# Side-chain edits in a minibinder against Q9YDZ1

The binder covers a mostly helical surface and an adjoining loop on the target, UniProt Q9YDZ1, where hydrophobic side chains lie among charged ones. All structures and outcomes here reflect a computational view of the interface, not laboratory measurements.

Target sequence: MVQGLPGEFEDYLYRVIASLYRYAERLVVVDYPSSPTRRSIDLIVSLPGSRVVLIKAIYDASLISKKEVEELSAVANSLGVSAVIIAERMGREDLLTGVVYDRYGVNMVNLETFENFVSGREEVYVTRYKDIYTVSISSEKLREKRLEKGLSLGHLAYMLKTSRKSIYEYERGVMSPSVEKAEKLVDILGEEILEPIDILTSPRKPVSKRDFDKPEEALVGEKLLELGFKVSHAKRTVVDLVAGRSGEEGVGSRIMIVVKRSREGRERMMSRIMKGVKMGSILSSSLYAVVNREEKSLIKDIDYTKTIVKDVREFINDVSRGRVEENEE

Starting binder, 95 residues: SPEELREAIERIYEAIRIVLEAYELEEQGRLEEAMEKYREAVRILEEVLKELEKVLPRIDSEEERKYVERVIEFLREAIELYLEFVEELEKQLGE

Predicted complex (target, then binder):
Amino acid sequence: MVQGLPGEFEDYLYRVIASLYRYAERLVVVDYPSSPTRRSIDLIVSLPGSRVVLIKAIYDASLISKKEVEELSAVANSLGVSAVIIAERMGREDLLTGVVYDRYGVNMVNLETFENFVSGREEVYVTRYKDIYTVSISSEKLREKRLEKGLSLGHLAYMLKTSRKSIYEYERGVMSPSVEKAEKLVDILGEEILEPIDILTSPRKPVSKRDFDKPEEALVGEKLLELGFKVSHAKRTVVDLVAGRSGEEGVGSRIMIVVKRSREGRERMMSRIMKGVKMGSILSSSLYAVVNREEKSLIKDIDYTKTIVKDVREFINDVSRGRVEENEE
Amino acid sequence: SPEELREAIERIYEAIRIVLEAYELEEQGRLEEAMEKYREAVRILEEVLKELEKVLPRIDSEEERKYVERVIEFLREAIELYLEFVEELEKQLGE
């Protein structure tokens, strides 16, 4: 392994895995595609409280492109789970412990920050946007503590050497104070005004061109959309489609689908099916393989207790009647 | 143009949704109506294919050209598939 460059991808991923084993209820490694810089998801973890998190783990986050991060975000959004990037640096800058960064709309933290958060050892309060560090403040508690101290907006603004408008905007949640201003606010009003950041939020689904591969994939995706699923098409992970729908009593239905890709050989498709089964197990979802009749013979030696094989018509009939949810054991 | 490509993609989605309508009609036993819906979808896809084939030689960006080539390949495969559905229904109706 070459230290500091390509071999460091695997070394860093191993560090993240070793660390997270202590806190995760379950952990699945997603090692497809084989290139670390071309895959959108490296790990899936189940944390206490039934929180599932999709993780991209890379030492230097400047080495992942917008396309990989957008796919991570879209897949997480469609499945109704969290996504995070774990990295130690972004180009020439080291990531600071206790700070949440943004990479194309996905939260990014260093490993120590993630460990401290999931273990409950430390809360996270600081966000970096561009060149500015800001602190998360409870608008409600800021106002409460100011009023308890008998301070007007103008009086507090004078003490912070800022404008009355800035204090007003903090209290409305429109603006967050800089670290310097937040330290002064805490000195005056107490630490109770700080509001922890939940770094494990579902990301917003990015807007992107739909990529077409096969008519069968397009039909399946459009049918699932018609039925109220959020749907994402994926190119940089083991599955081709993911779909999720809010259900009664918490986590809704989840569907993951493999379709034979253009110019994909049998061996590669079978590898994706096997790895997709592992991904599905942590998401409490069976893997579906949507194939034509001729292709069924190519995959007949798989474990059908974990993989459901359908042609397009069979799949569409099953989802129209709700059978997909019944097969999720 | 970018607008022409966007409109083409929207029409492809329209055709896909019409095929889904045809599936529903077929499940209800309304086979002649289903066949007409498949034919409508094919006509839309054929029109989009012709439009994109005219545009392809004029695209300067290699990235955009490759994308349009993939869409054209998709269209050819979809038309072939949906014509197979029409042929199957013609056999059932023609007895």

Binder helices 1 and 3 lie across target F212, P215, A218 and L219. Each candidate edits the parent sequence, the best design so far.

1. Y23W and Y67W replace two tyrosines. In helix 1, Y23 rests against target R313 and I316; in helix 3, Y67 touches target K209 and hydrogen-bonds to the R210 backbone. With these edits in the binder, predicted affinity falls. W23 adds target N317, while W67 only grazes target D211. Either larger ring could be responsible, and neither is kept.

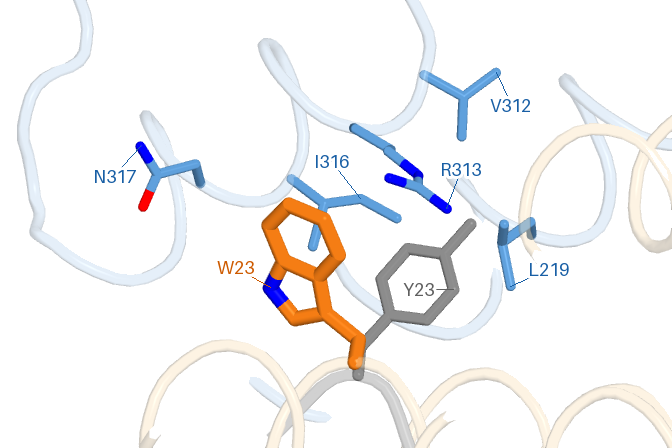
Y23W beside target L219, V312, R313, I316 and N317, with the old side chain gray, the new one orange and target residues blue. These views use one predicted model apiece and draw its polar contacts as dashes; the description keeps to bonds found in a majority of the models.

2. E10R changes a helix 1 residue without steady target contact, and Y67A removes the ring beside target K209 and R210. This form is predicted to grip about as tightly, so the parent sequence stays. Neither new residue engages the target, suggesting that the Y67 contacts are dispensable or offset elsewhere.

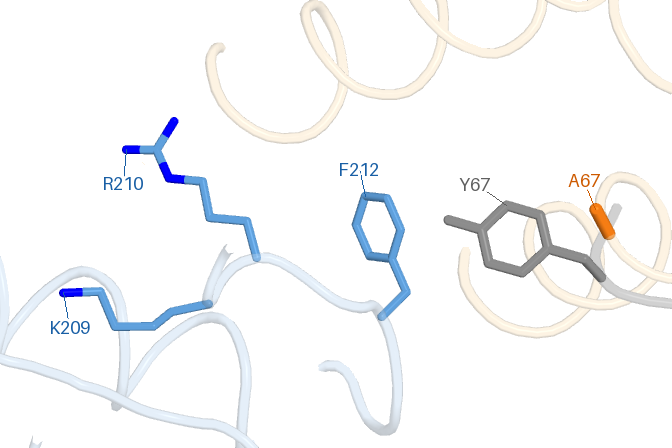
Y67A beside target K209, R210 and F212.

3. L20I alters a helix 1 contact with target L219, E222 and K223, while E26D and R70N change the salt-bridge partners of target R313 and D211, respectively. In the model, these edits probably hurt binding, and they are dropped. I20 and D26 keep their partners, but N70 and binder Y67 disengage. Reduced contact with the target loop may be the cost.

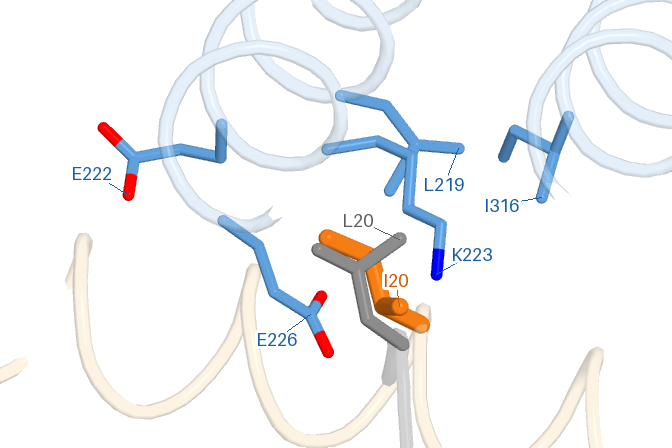
L20I beside target L219, E222, K223, E226 and I316.

4. Y23W and Y67A, at the tyrosines facing target R313 and R210 respectively, join E88M, at a helix 3 position without steady contact. Carrying them, the binder forms a stronger predicted interaction and becomes the parent sequence. W23 keeps target R313 and I316, A67 makes no lasting contact, and M88 leans on R313. Binder F85 also meets target L219. Added nonpolar contact may help, although no edit is isolated.

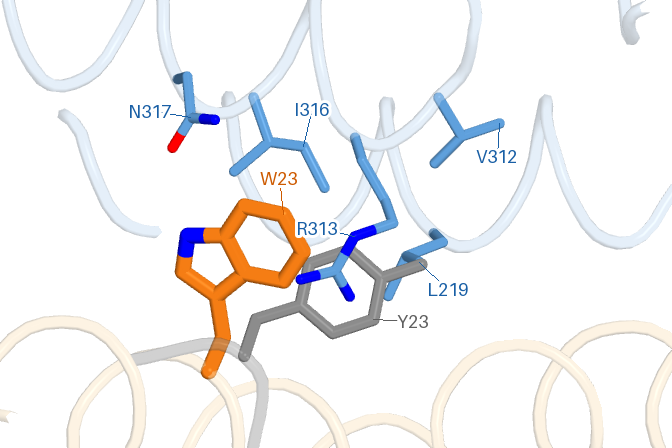
Y23W beside target L219, V312, R313, I316 and N317.

5. Y13D, Y38E, E73Q and F74E come together. Y13 touches target R210, F212 and E222, and F74, in helix 3, covers target F212 through P215 and A218. Y38, in helix 2, and E73 only brush target R313 and S262, respectively. Set against the parent sequence, this variant is a far weaker predicted binder and is discarded. It cannot be placed reliably, plausibly because carboxylates replace rings that cover a hydrophobic patch.

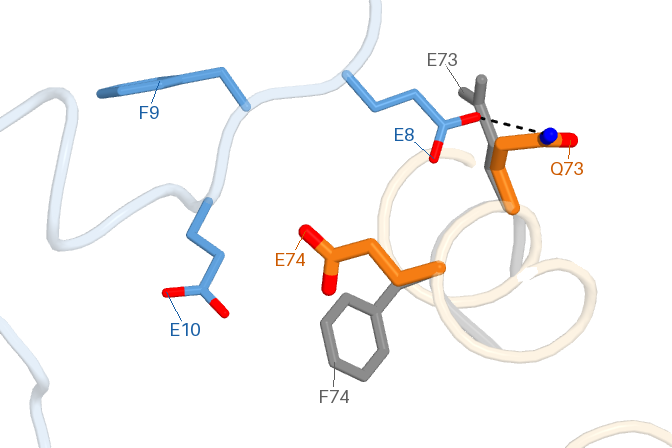
F74E and E73Q, with the old binder overlaid on the new pose, near target E8, F9 and E10.

6. R17M changes a helix 1 residue currently without a steady partner, and W23F shrinks the ring against target R313 and I316. The predicted complex is likely no different in strength, and the parent sequence stays. M17 skims target E222, while F23 keeps both partners and adds target L219. A smaller ring appears sufficient here.

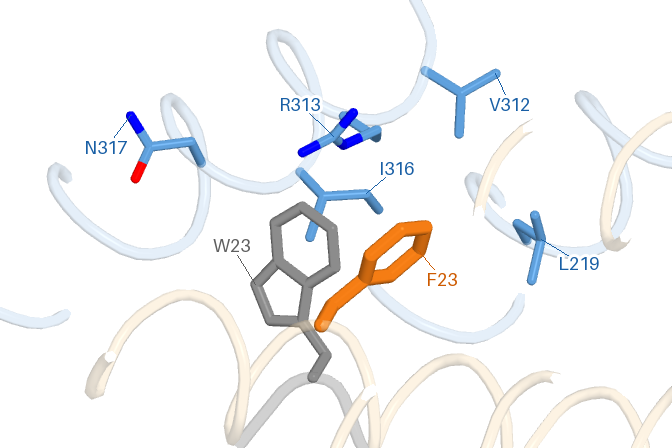
W23F beside target L219, V312, R313, I316 and N317.

7. E27Q changes a residue grazing target N317 and S320. F74E removes the ring over target F212 through P215 and A218, and F85Q the ring against target L219, V312 and R313. When these enter the binder, predicted affinity falls sharply, and they are rejected. No dependable placement emerges. F74E is shared with candidate 5, which implicates it, although both candidates also lose other aromatic residues.

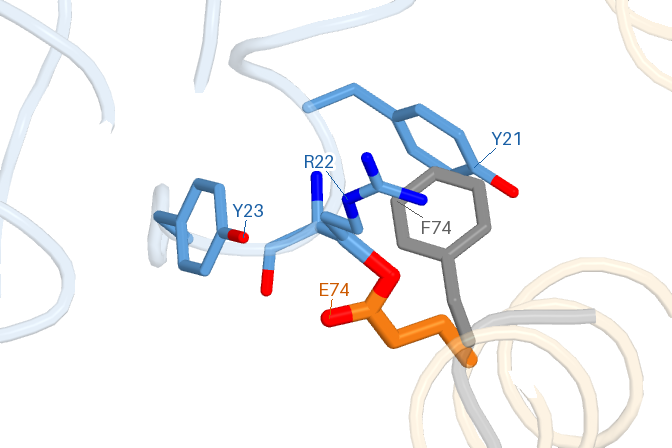
F74E, with the old binder overlaid on the new pose, near target Y21, R22 and Y23.

8. I12L alters a helix 1 residue currently without steady contact, and M88E restores glutamate in place of the methionine against target R313. This form is predicted to grip far less tightly and is dropped. L12 has no steady partner, E88 forms salt bridges with target R293 and R313, and binder F74 loses target A218. These contacts do not explain so large a decline.

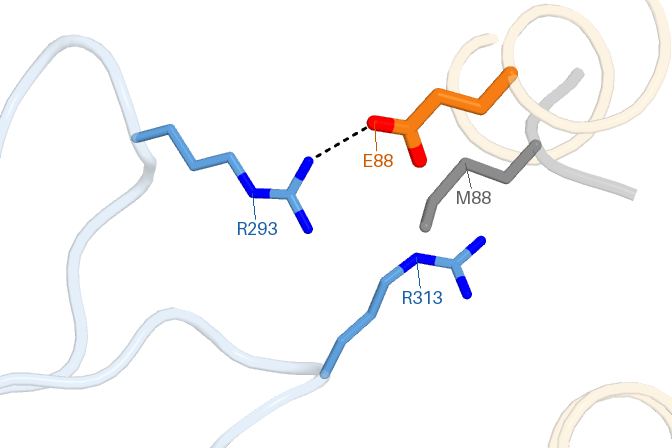
M88E beside target R293 and R313.

9. I9F, at a currently unengaged helix 1 position, accompanies L20M, W23F and M88E. L20 touches target L219, E222 and K223, W23 touches R313 and I316, and M88 touches R313. Together the edits help computed binding slightly, giving a new parent sequence. M20 extends to target E226, F23 keeps I316, E88 lies against R313, and F9 finds no steady partner. The source of the gain is unclear, but M88E is tolerated here, casting suspicion on I12L in candidate 8.

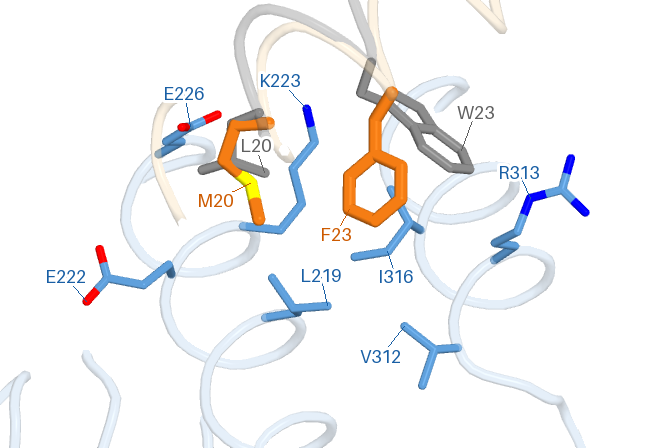
L20M and W23F beside target L219, E222, K223, E226, V312, R313 and I316.

10. F9I and A67Y restore starting residues at positions lacking steady contact. With them, the predicted interaction roughly matches that of the parent sequence, which stays. I9 meets target F212 and Y67 regains its hydrogen bond to the target R210 backbone. Losses elsewhere, including the salt bridge from binder E77 to target K214, may cancel any benefit.

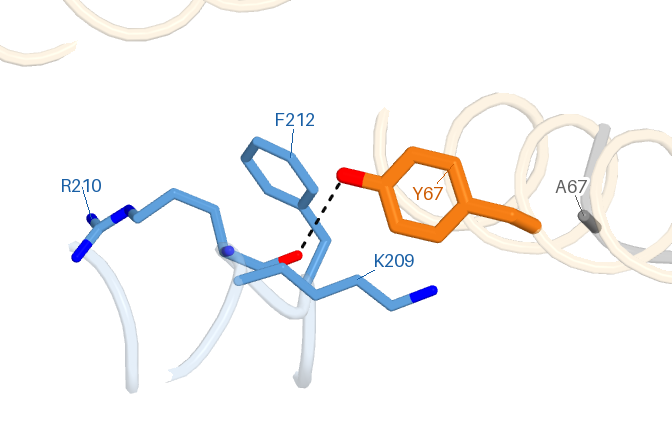
A67Y beside target K209, R210 and F212.

11. F9I replaces the unengaged F9, and Y82W enlarges a helix 3 ring touching target L219. This variant is a weaker predicted binder than the parent sequence and is set aside. W82 still touches L219, binder I16 no longer does, and I9 is unengaged. Since F9I is tolerated in candidate 10, the bulk of tryptophan is the likelier cause.

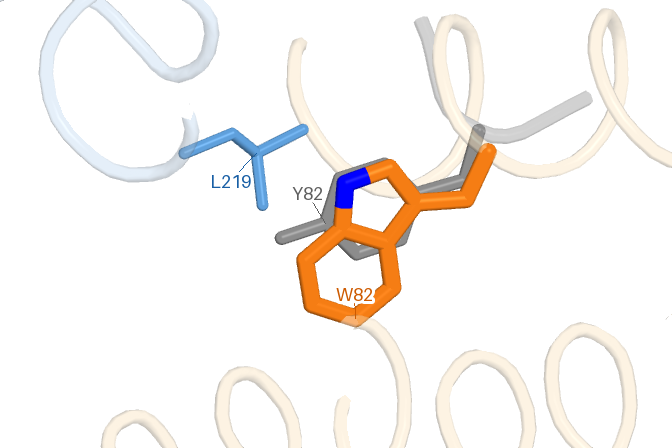
Y82W beside target L219.

12. F9W, M20L and E27D all lie in helix 1. F9 has no steady partner, M20 spans target L219, E222, K223 and E226, and E27 brushes target S320. The modelled complex is likely about as tight as before, so the parent sequence stands. W9 grazes target F212, L20 trades target E226 for I316, and D27 forms a salt bridge with target R321. Binder R17 approaches the similarly charged target R210, perhaps offsetting that bridge.

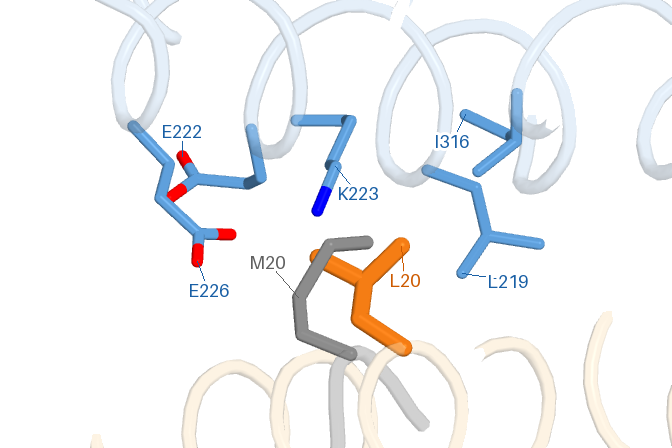
M20L beside target L219, E222, K223, E226 and I316.

13. F9I and the helix 3 edit E84Y change unengaged residues, while M20I puts a branched side chain where methionine stretches from target L219 to E226. With these edits, predicted affinity holds, and none is adopted. I9 remains unengaged, I20 keeps only target E222 and K223, and Y84 hydrogen-bonds to target E294. Binder R17 gains a salt bridge as E26 and E77 lose theirs, so the changes may balance.

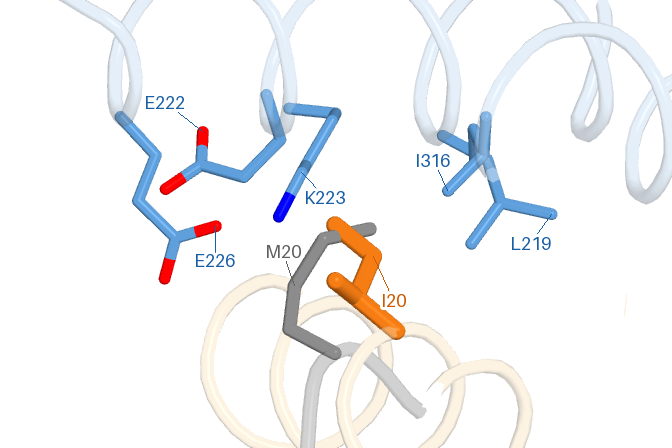
M20I beside target L219, E222, K223, E226 and I316.

14. M20L alone replaces the methionine against target L219, E222, K223 and E226. The leucine form is expected to grip about as tightly, leaving the parent sequence unchanged. L20 again exchanges target E226 for I316, suggesting that either hydrophobic side chain covers this patch adequately.

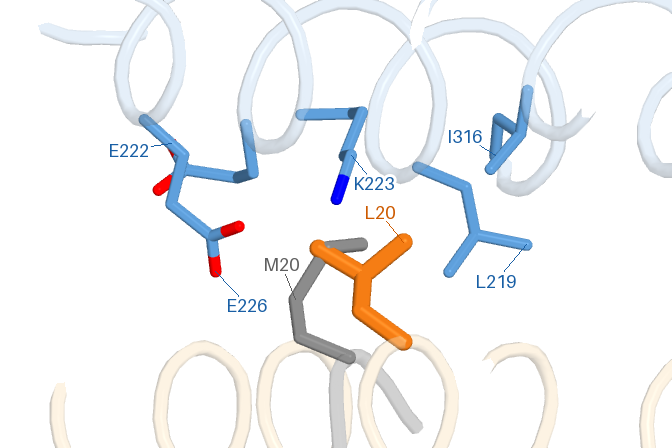
M20L beside target L219, E222, K223, E226 and I316.

15. M20L, at the same patch around target L219, joins E21R and A67E, at positions without steady contact. In combination they help predicted binding slightly and are carried forward. L20 reaches target I316, while R21 and E67 remain unengaged. Binder F9 now meets target F212, and binder R17 forms a salt bridge with target E222. Because M20L alone is neutral, the charge edits may contribute indirectly.

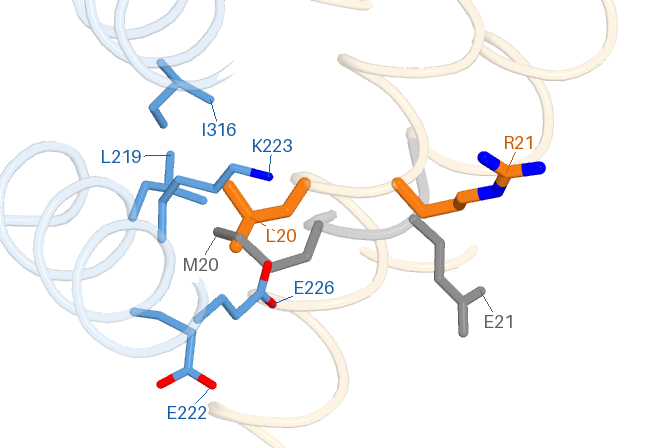
M20L and E21R beside target L219, E222, K223, E226 and I316.

Candidate 15 is the best design overall. It differs from the start by I9F, E21R, Y23F and Y67E, and is predicted to bind far better, with a confidently modelled interface.

Final sequence: SPEELREAFERIYEAIRIVLRAFELEEQGRLEEAMEKYREAVRILEEVLKELEKVLPRIDSEEERKEVERVIEFLREAIELYLEFVEELEKQLGE

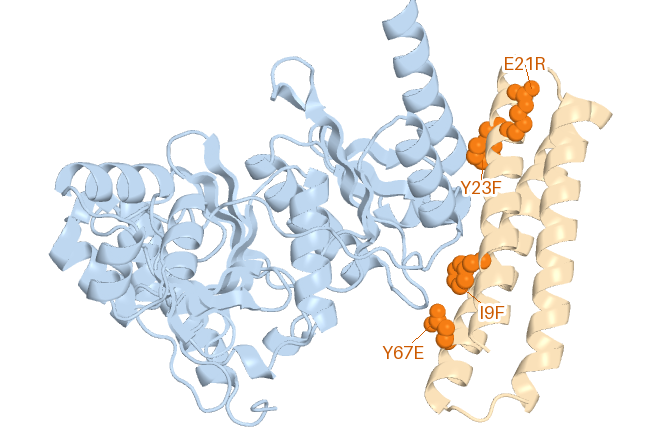
The final complex, with the target pale blue, the binder pale orange and side chains that differ from the start as orange spheres.

The predictions favor a hydrophobic binder face with charged edges. Binder F9, I12, Y13 and F74 gather around target F212, while binder F74, A78 and L81 cover target P215. Binder I16, V19 and L20 cover target L219, with methionine serving equally at position 20. Aromatic residues at binder positions 23 and 85 meet target I316 and V312, respectively, and phenylalanine suffices at both. Around this core, binder glutamates 24, 26, 27, 77 and 88 pair with target lysines and arginines, and binder R17 and R70 pair with target E222 and D213. Position 67 needs no direct contact.

The predictions disfavor replacing interface aromatics, especially F74, with charged or polar residues. They also argue against I12L, Y82W and, less certainly, R70N, although each of these warnings rests on edits made in combination.